Researcher: The target is an N-acetyltransferase with this sequence: MATEFSDQTDASRYAMHVDGELVGVLDYRILGDSISLTRAFTVPHHRGKGYAAQLVEYAVGEIEKGGTLRIVPMCWYVADWFEAHPDRAALLQRRAG

The starting minibinder is: LSARVRQIVGMMYFLAVATGIDERLAARILADFAREVRRRYFREALREAFRRMREFAIANGFGEEEIEDLNKNEEYYERLLAEEFEAQ

Structure prediction before any mutation:
Amino acid sequence: MATEFSDQTDASRYAMHVDGELVGVLDYRILGDSISLTRAFTVPHHRGKGYAAQLVEYAVGEIEKGGTLRIVPMCWYVADWFEAHPDRAALLQRRAG
Amino acid sequence: LSARVRQIVGMMYFLAVATGIDERLAARILADFAREVRRRYFREALREAFRRMREFAIANGFGEEEIEDLNKNEEYYERLLAEEFEAQ
Repeated sequence: MATEFSDQTDASRYAMHVDGELVGVLDYRILGDSISLTRAFTVPHHRGKGYAAQLVEYAVGEIEKGGTLRIVPMCWYVADWFEAHPDRAALLQRRAG
Repeated sequence: LSARVRQIVGMMYFLAVATGIDERLAARILADFAREVRRRYFREALREAFRRMREFAIANGFGEEEIEDLNKNEEYYERLLAEEFEAQ
């Protein structure tokens, strides 16, 4: 079994593949100092296997490593993920103005 | 409109398009929302914008999961707007 995560920059989304098959995407948009996570989508026959949560975890980790972008949860799923992971809440902070 | 509310309107537009709603319809829905959103009317404006999105989705055969995503996003966006307009 091969689980692969990728940043498909041409399509502005993070993607997850399992055994070469696309199982989910997490759309984003970068504006200024913010990256908005706009939609979490799991391919219907792959739903219920925790793939969306794994993909959000990957994306958040990549954004954290990338530096200074502030995450904006634009959909309910990502917002709920951050409520379940309060230790990652610093990534939602606006810089002090 | 405040900068935050303008950001939320933009977020709702991208949500609609990412959900699969027609871009021209999404633009019209969100333009109408932006004109109607005010402190005392924001819940009504939000309900109408999402009603139009669900109407399109149903007419075009979107599944129950897509409709439920719209329902849950309406709840999330209501919370965002309430935080902006009803802060104590």

Modeller: All structures and outcomes here come from computational prediction, not from laboratory measurement.

Researcher: How does the binder fare with R6L/A27R/N73S, on helices 1, 2 and 4?

Modeller: It scores level with the start, which remains the parent sequence. Binder N73 rests against target C75 and W76 and hydrogen-bonds to the W76 backbone, whereas the shorter serine only grazes W76. Positions 6 and 27 make no consistent contact before or after. Binder Q7 gains a hydrogen bond to target S36 while binder E65 stops packing against target R47, so gains and losses may cancel.

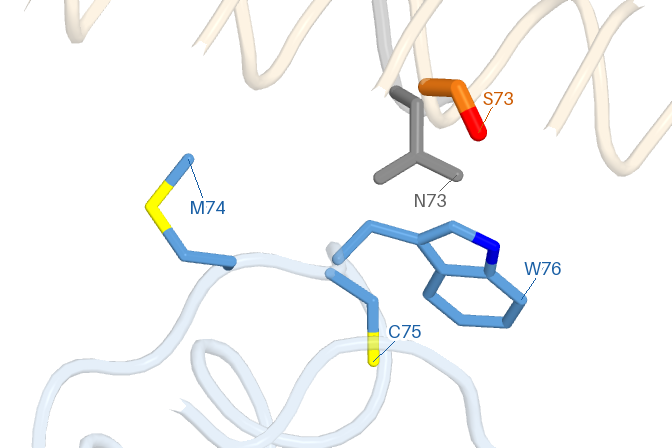
N73S beside target M74, C75 and W76, with the old side chain gray, the new one orange and target residues blue. Throughout, dashed lines are the polar contacts of just the one model drawn; the text follows the consensus of the predictions, so the two can differ.

Researcher: What about F14Q on helix 1 with D69W/K72M on helix 4?

Modeller: That candidate comes out behind in the prediction. In the parent sequence, F14 lies against target R29, D69 hydrogen-bonds to target W76, and K72 leans on that same tryptophan. The candidate has no reliable placement on the target, so its new contacts are unknown, and no single substitution can be blamed.

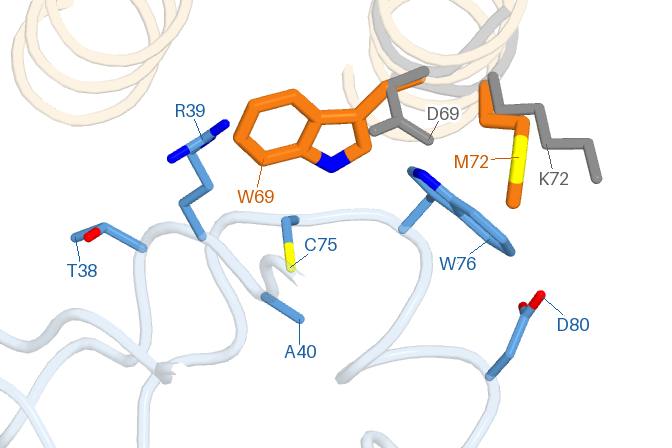
D69W/K72M overlaid on the parent pose, near target R39, C75 and W76.

Researcher: And F14I/A18S on helix 1 with Y76F on helix 4?

Modeller: Predicted affinity is essentially unchanged, so the parent sequence stays. Binder I14 still meets target R29, and S18 gains a backbone hydrogen bond with target R39. Without the tyrosine hydroxyl, binder F76 loses its hold on target P73 but still covers M74, C75, W76 and A79. Binder N73 also slips off target C75. The ring may be what matters most at position 76, though the other substitutions could mask a cost.

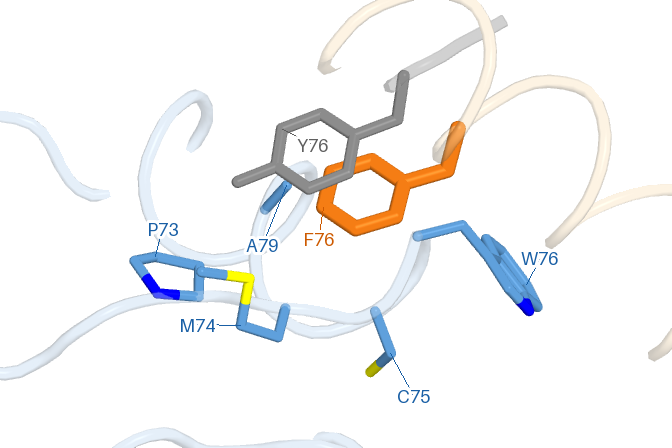
Y76F among target P73, M74, C75, W76 and A79.

Researcher: What does N73M do alone?

Modeller: It is computed to be unfavorable, and its bound position is uncertain. Methionine lacks the amide that lets binder N73 hydrogen-bond to the target W76 backbone. Serine also gives up that bond, yet its candidate holds level, so the extra length may contribute.

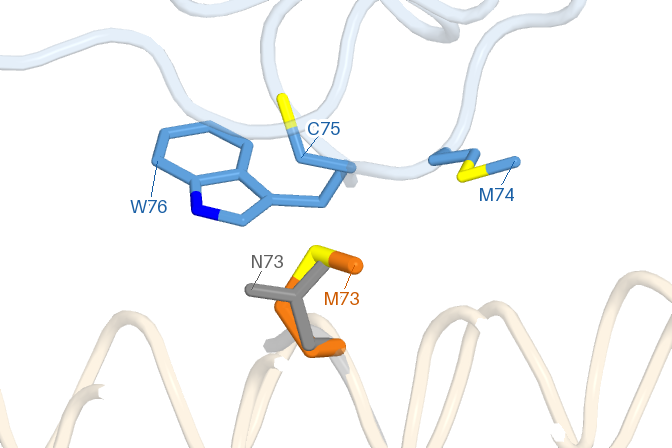
N73M overlaid on the parent pose, beside target M74, C75 and W76.

Researcher: And its neighbor, K72V?

Modeller: Predicted affinity decreases. The long hydrocarbon stretch of binder K72 lies against target W76. Valine is short, branched and less suited to a helix, so it may lose reach or disturb helix 4, but no dependable complex emerges to show which.

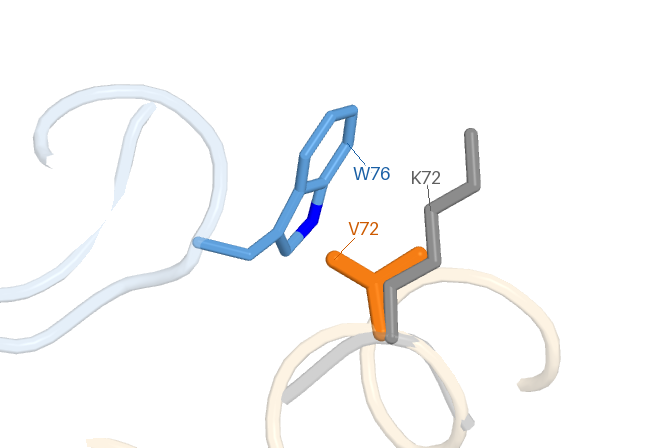
K72V overlaid on the parent pose, next to target W76.

Researcher: What happens with Y13F/T19S/N73G?

Modeller: It scores below the parent sequence, with no clear docking arrangement. Binder Y13 and T19, on helix 1, have no regular target contact to lose. Glycine removes the side chain that meets target C75 and W76 and may loosen helix 4, making N73G a plausible but unproven cause.

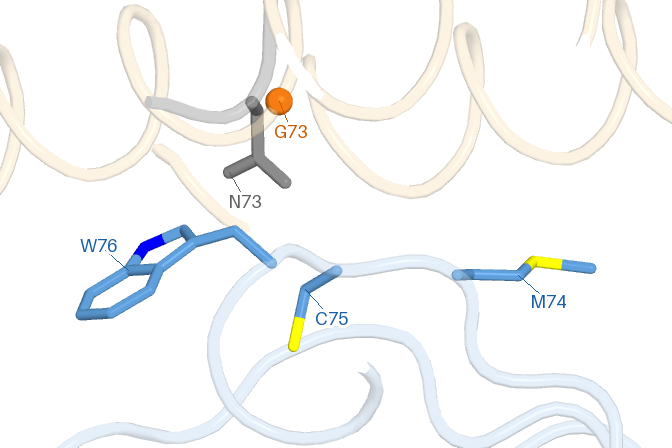
N73G overlaid on the parent pose, near target M74, C75 and W76.

Researcher: How about Q7F on helix 1 with Y77E/R79I on helix 4?

Modeller: The prediction puts it behind. Binder Q7 only brushes target R70 and V72, as binder R79 does target A79 and E83. Binder Y77, however, packs against target M74 and hydrogen-bonds to its backbone. A shorter, charged glutamate probably suits that spot poorly, although the candidate's own contacts are unresolved.

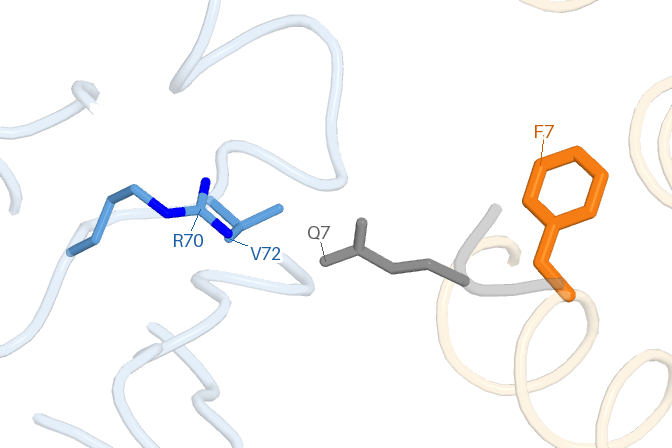
Q7F overlaid on the parent pose, beside target R70 and V72.

Researcher: What does N73W give?

Modeller: A decrease in predicted affinity. The binder cannot be placed with confidence, but a bulky indole may not fit where the compact asparagine approaches target C75 and the W76 backbone. That reading agrees with N73M.

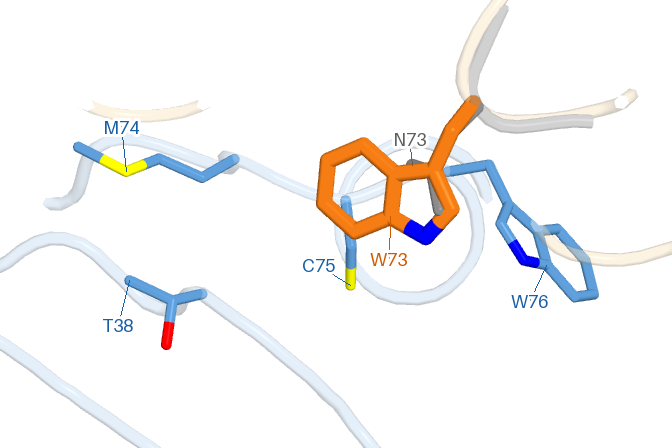
N73W overlaid on the parent pose, near target T38, M74, C75 and W76.

Researcher: And Q7R/K72R/N73E?

Modeller: This combination is computed to be unfavorable. Binder K72 and N73 both contact target W76 in the parent sequence. Arginine keeps the charge but broadens the tip, glutamate brings length and charge to the asparagine site, and Q7R adds charge near target R70. Any of these could hurt, and no trustworthy pose separates them.

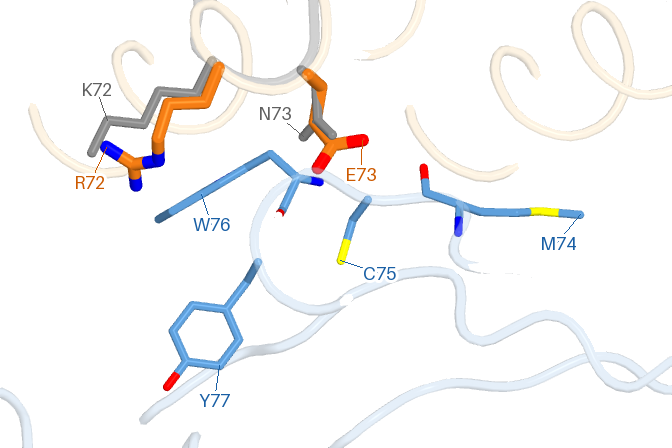
K72R/N73E overlaid on the parent pose, by target M74, C75, W76 and Y77.

Researcher: What about M11W, on helix 1?

Modeller: It comes out far ahead in the prediction and becomes the parent sequence. Binder W11 contacts target V72 and M74 just as methionine does, but its broad, rigid ring probably covers this hydrophobic patch more fully. Salt bridges also appear from binder E66 to target R39 and from binder R79 to target D80. Binder N73 and Y76 give up packing against target C75 and P73, respectively, suggesting a small shift across the interface.

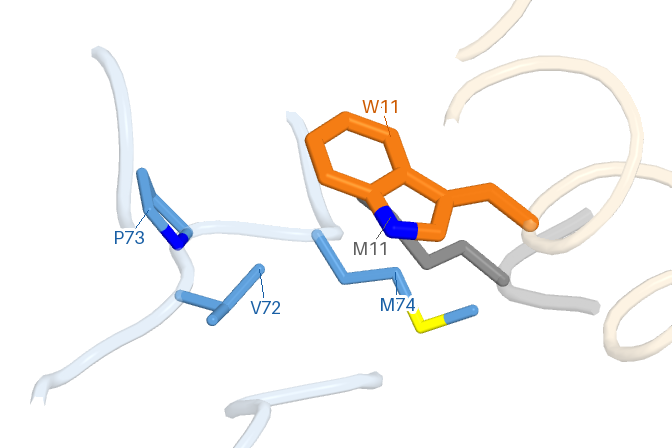
M11W beside target V72, P73 and M74.

Researcher: How does E64P, on helix 4, compare?

Modeller: It scores about the same and is not kept. Neither residue has a lasting contact with the target. Proline often disrupts helices, but may be tolerated this close to the start of one.

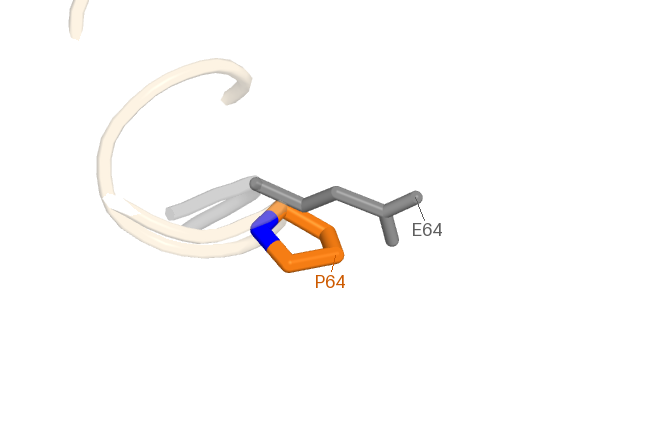
E64P, with no target residue close enough to draw.

Researcher: And Q7R/F14L/Y77F?

Modeller: Predicted affinity decreases sharply, and no convincing pose remains. In the parent sequence, F14 now touches target R29, T38 and M74, a span that leucine may cover less well. Y77F removes the hydroxyl that bonds to the target M74 backbone, and Q7R puts a charge near target V72. Their separate effects are unknown.

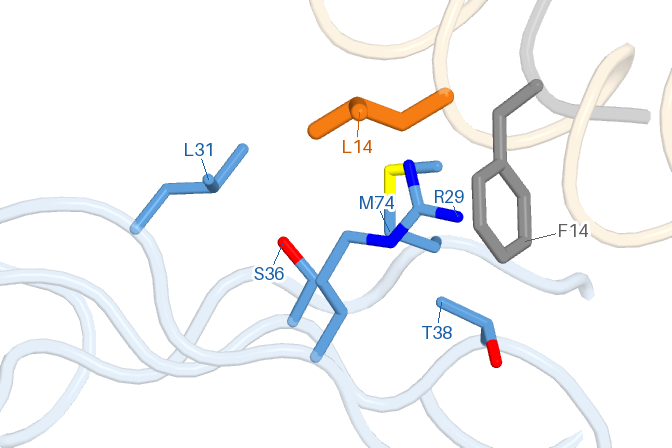
F14L near target R29, T38 and M74.

Researcher: What comes of E65K/K72Y/R79K, all on helix 4?

Modeller: It scores far below the parent sequence. Binder E65 forms a salt bridge with target R47, which lysine would be expected to repel. K72Y sets a rigid ring where a flexible chain meets target W76, while R79K keeps the charge that pairs with target D80. The first two look more disruptive, but the new contacts cannot be established.

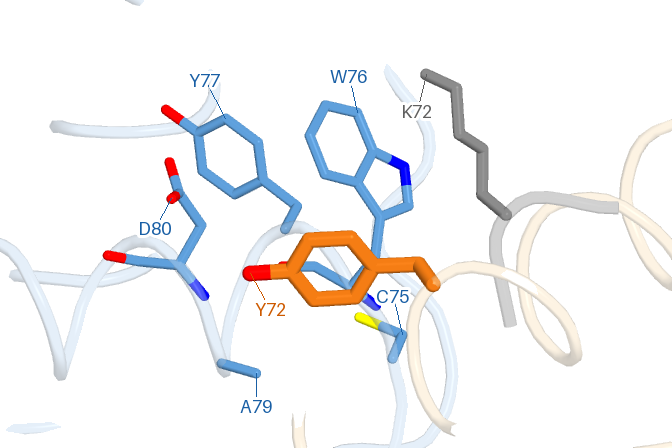
K72Y near target C75, W76, A79 and D80.

Researcher: What about Y76N alone?

Modeller: It is computed to be strongly unfavorable. Binder Y76 hydrogen-bonds to the target P73 backbone and sits against C75, W76 and A79, whereas the asparagine candidate finds no well-defined position. Since the earlier phenylalanine candidate holds level, losing the aromatic ring is the likely problem.

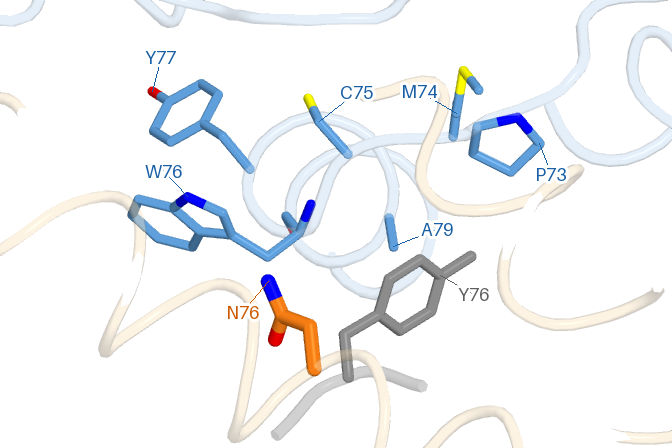
Y76N overlaid on the parent pose, among target P73, C75, W76 and A79.

Researcher: And F14W/L15M on helix 1 with E55D on helix 3?

Modeller: Predicted affinity increases greatly, and all three join W11 in the parent sequence. Binder W14 lies against target R29 and M74, while M15 gains a light touch on target T38 and M74. Position 55 still has no steady contact. Binder A18 now packs against target T38 in place of position 14, and binder D69 gains a salt bridge with target R39. An indole suits both arginine and methionine neighbors, but the credit belongs to the set.

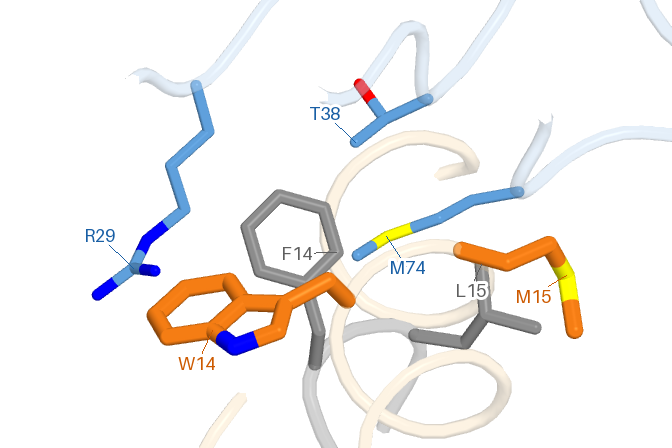
F14W/L15M beside target R29, T38 and M74.

Researcher: How does T19P/E66R/R79N fare?

Modeller: It falls far behind in the prediction, with its placement in doubt. E66R reverses the charge that pairs with target R39, and proline may distort helix 1 where binder T19 skims that same arginine. Binder R79 now only grazes target D80, so its replacement may matter less.

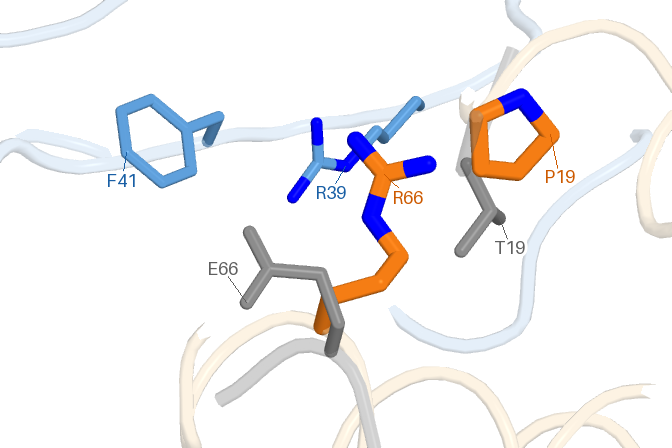
T19P/E66R overlaid on the parent pose, near target R39 and F41.

Researcher: What does F42Y, on helix 3, do?

Modeller: It makes no appreciable difference to the prediction and is not carried forward. Neither ring engages the target consistently, so the added hydroxyl apparently has no partner there.

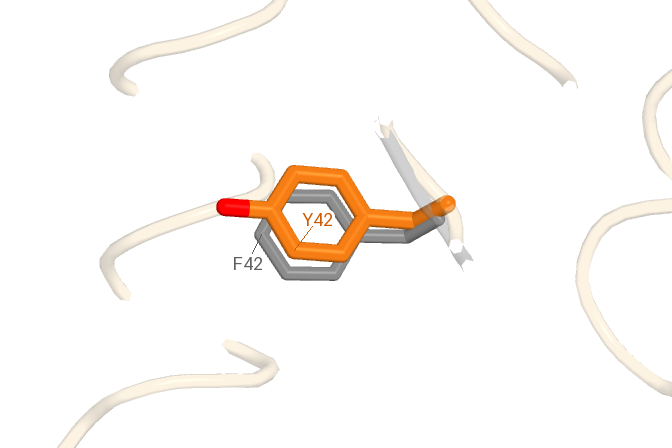
F42Y, with no target residue near enough to show.

Researcher: And W11M/W14H/A18P, all on helix 1?

Modeller: That candidate scores far below the parent sequence. Binder M11 still touches target V72 and M74. Binder H14 rests on and hydrogen-bonds to target R29 but loses M74, and binder P18 trades target T38 for packing and a backbone hydrogen bond with R39. Binder E65 regains its salt bridge with target R47, and binder Y76 its packing with target P73 and M74, yet binder E66 and D69 lose their bridges to target R39. Undoing M11W probably explains part of the drop, and the new contacts evidently do not compensate.

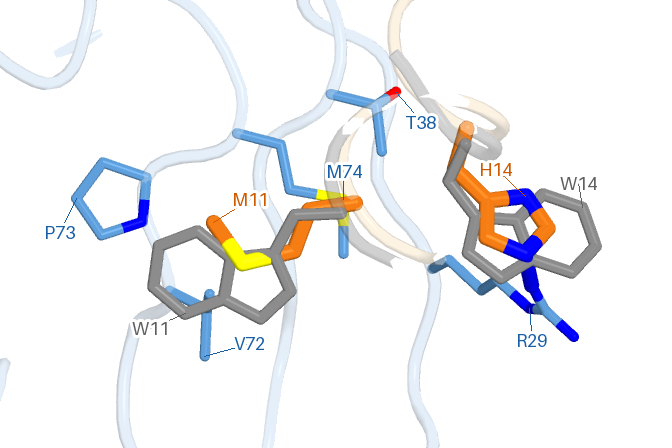
W11M/W14H beside target R29, T38, V72 and M74.

Researcher: What about A18N/E65R/Y76Q?

Modeller: Predicted affinity decreases steeply, leaving no reliable complex. In the parent sequence, A18 fits against target T38 and E65 against target F41, and both replacements are larger. Y76Q removes the ring that meets target C75, W76 and A79. By analogy with Y76N, that loss alone might suffice.

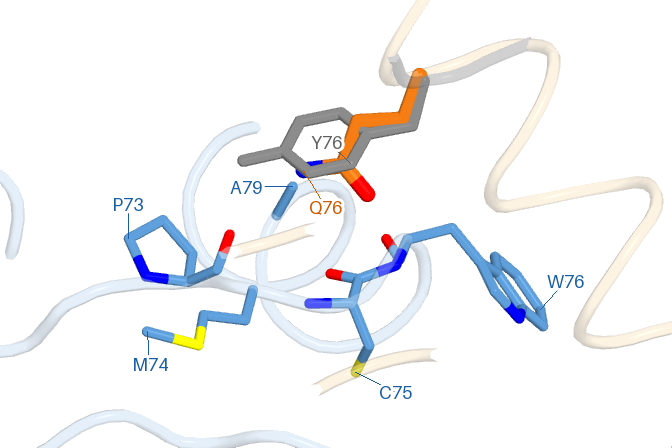
Y76Q overlaid on the parent pose, among target P73, C75, W76 and A79.

Researcher: Which design is best overall?

Modeller: The one carrying M11W/F14W/L15M/E55D, which scores far above the start and has a confidently predicted interface. Its sequence is: LSARVRQIVGWMYWMAVATGIDERLAARILADFAREVRRRYFREALREAFRRMRDFAIANGFGEEEIEDLNKNEEYYERLLAEEFEAQ

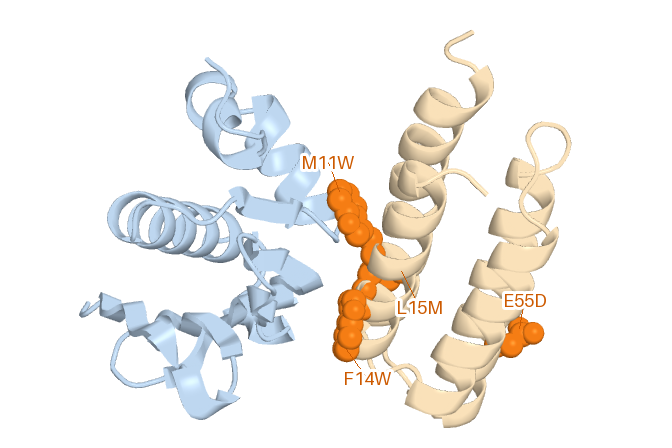
The final complex, with the target pale blue, the binder pale orange and the M11W/F14W/L15M/E55D side chains as orange spheres.

Researcher: What does this target want from a binder?

Modeller: The predictions favor large aromatics on binder helix 1: W11 over target V72 and M74, and W14 against target R29 and M74, with a small A18 beside target T38. The evidence for W11 is direct, while W14 shares its gain with other substitutions.

On helix 4, they favor an aromatic at binder position 76, against target C75, W76 and A79. Binder Y76, Y77 and the compact N73 hydrogen-bond to the target backbone at P73, M74 and W76, respectively, and the long chain of binder K72 lies along target W76. Acidic binder E66 and D69 pair with target R39, with D69 also bonding to target W76, while binder E65 rests on target F41.

The predictions argue most directly against a small polar residue at binder position 76, bulky residues at 73 and valine at 72. Candidates that replace Y77 or put positive charge at 65 or 66 also fall behind, though always alongside other substitutions. Single changes away from the interface, at 42 and 64, offer no computed gain.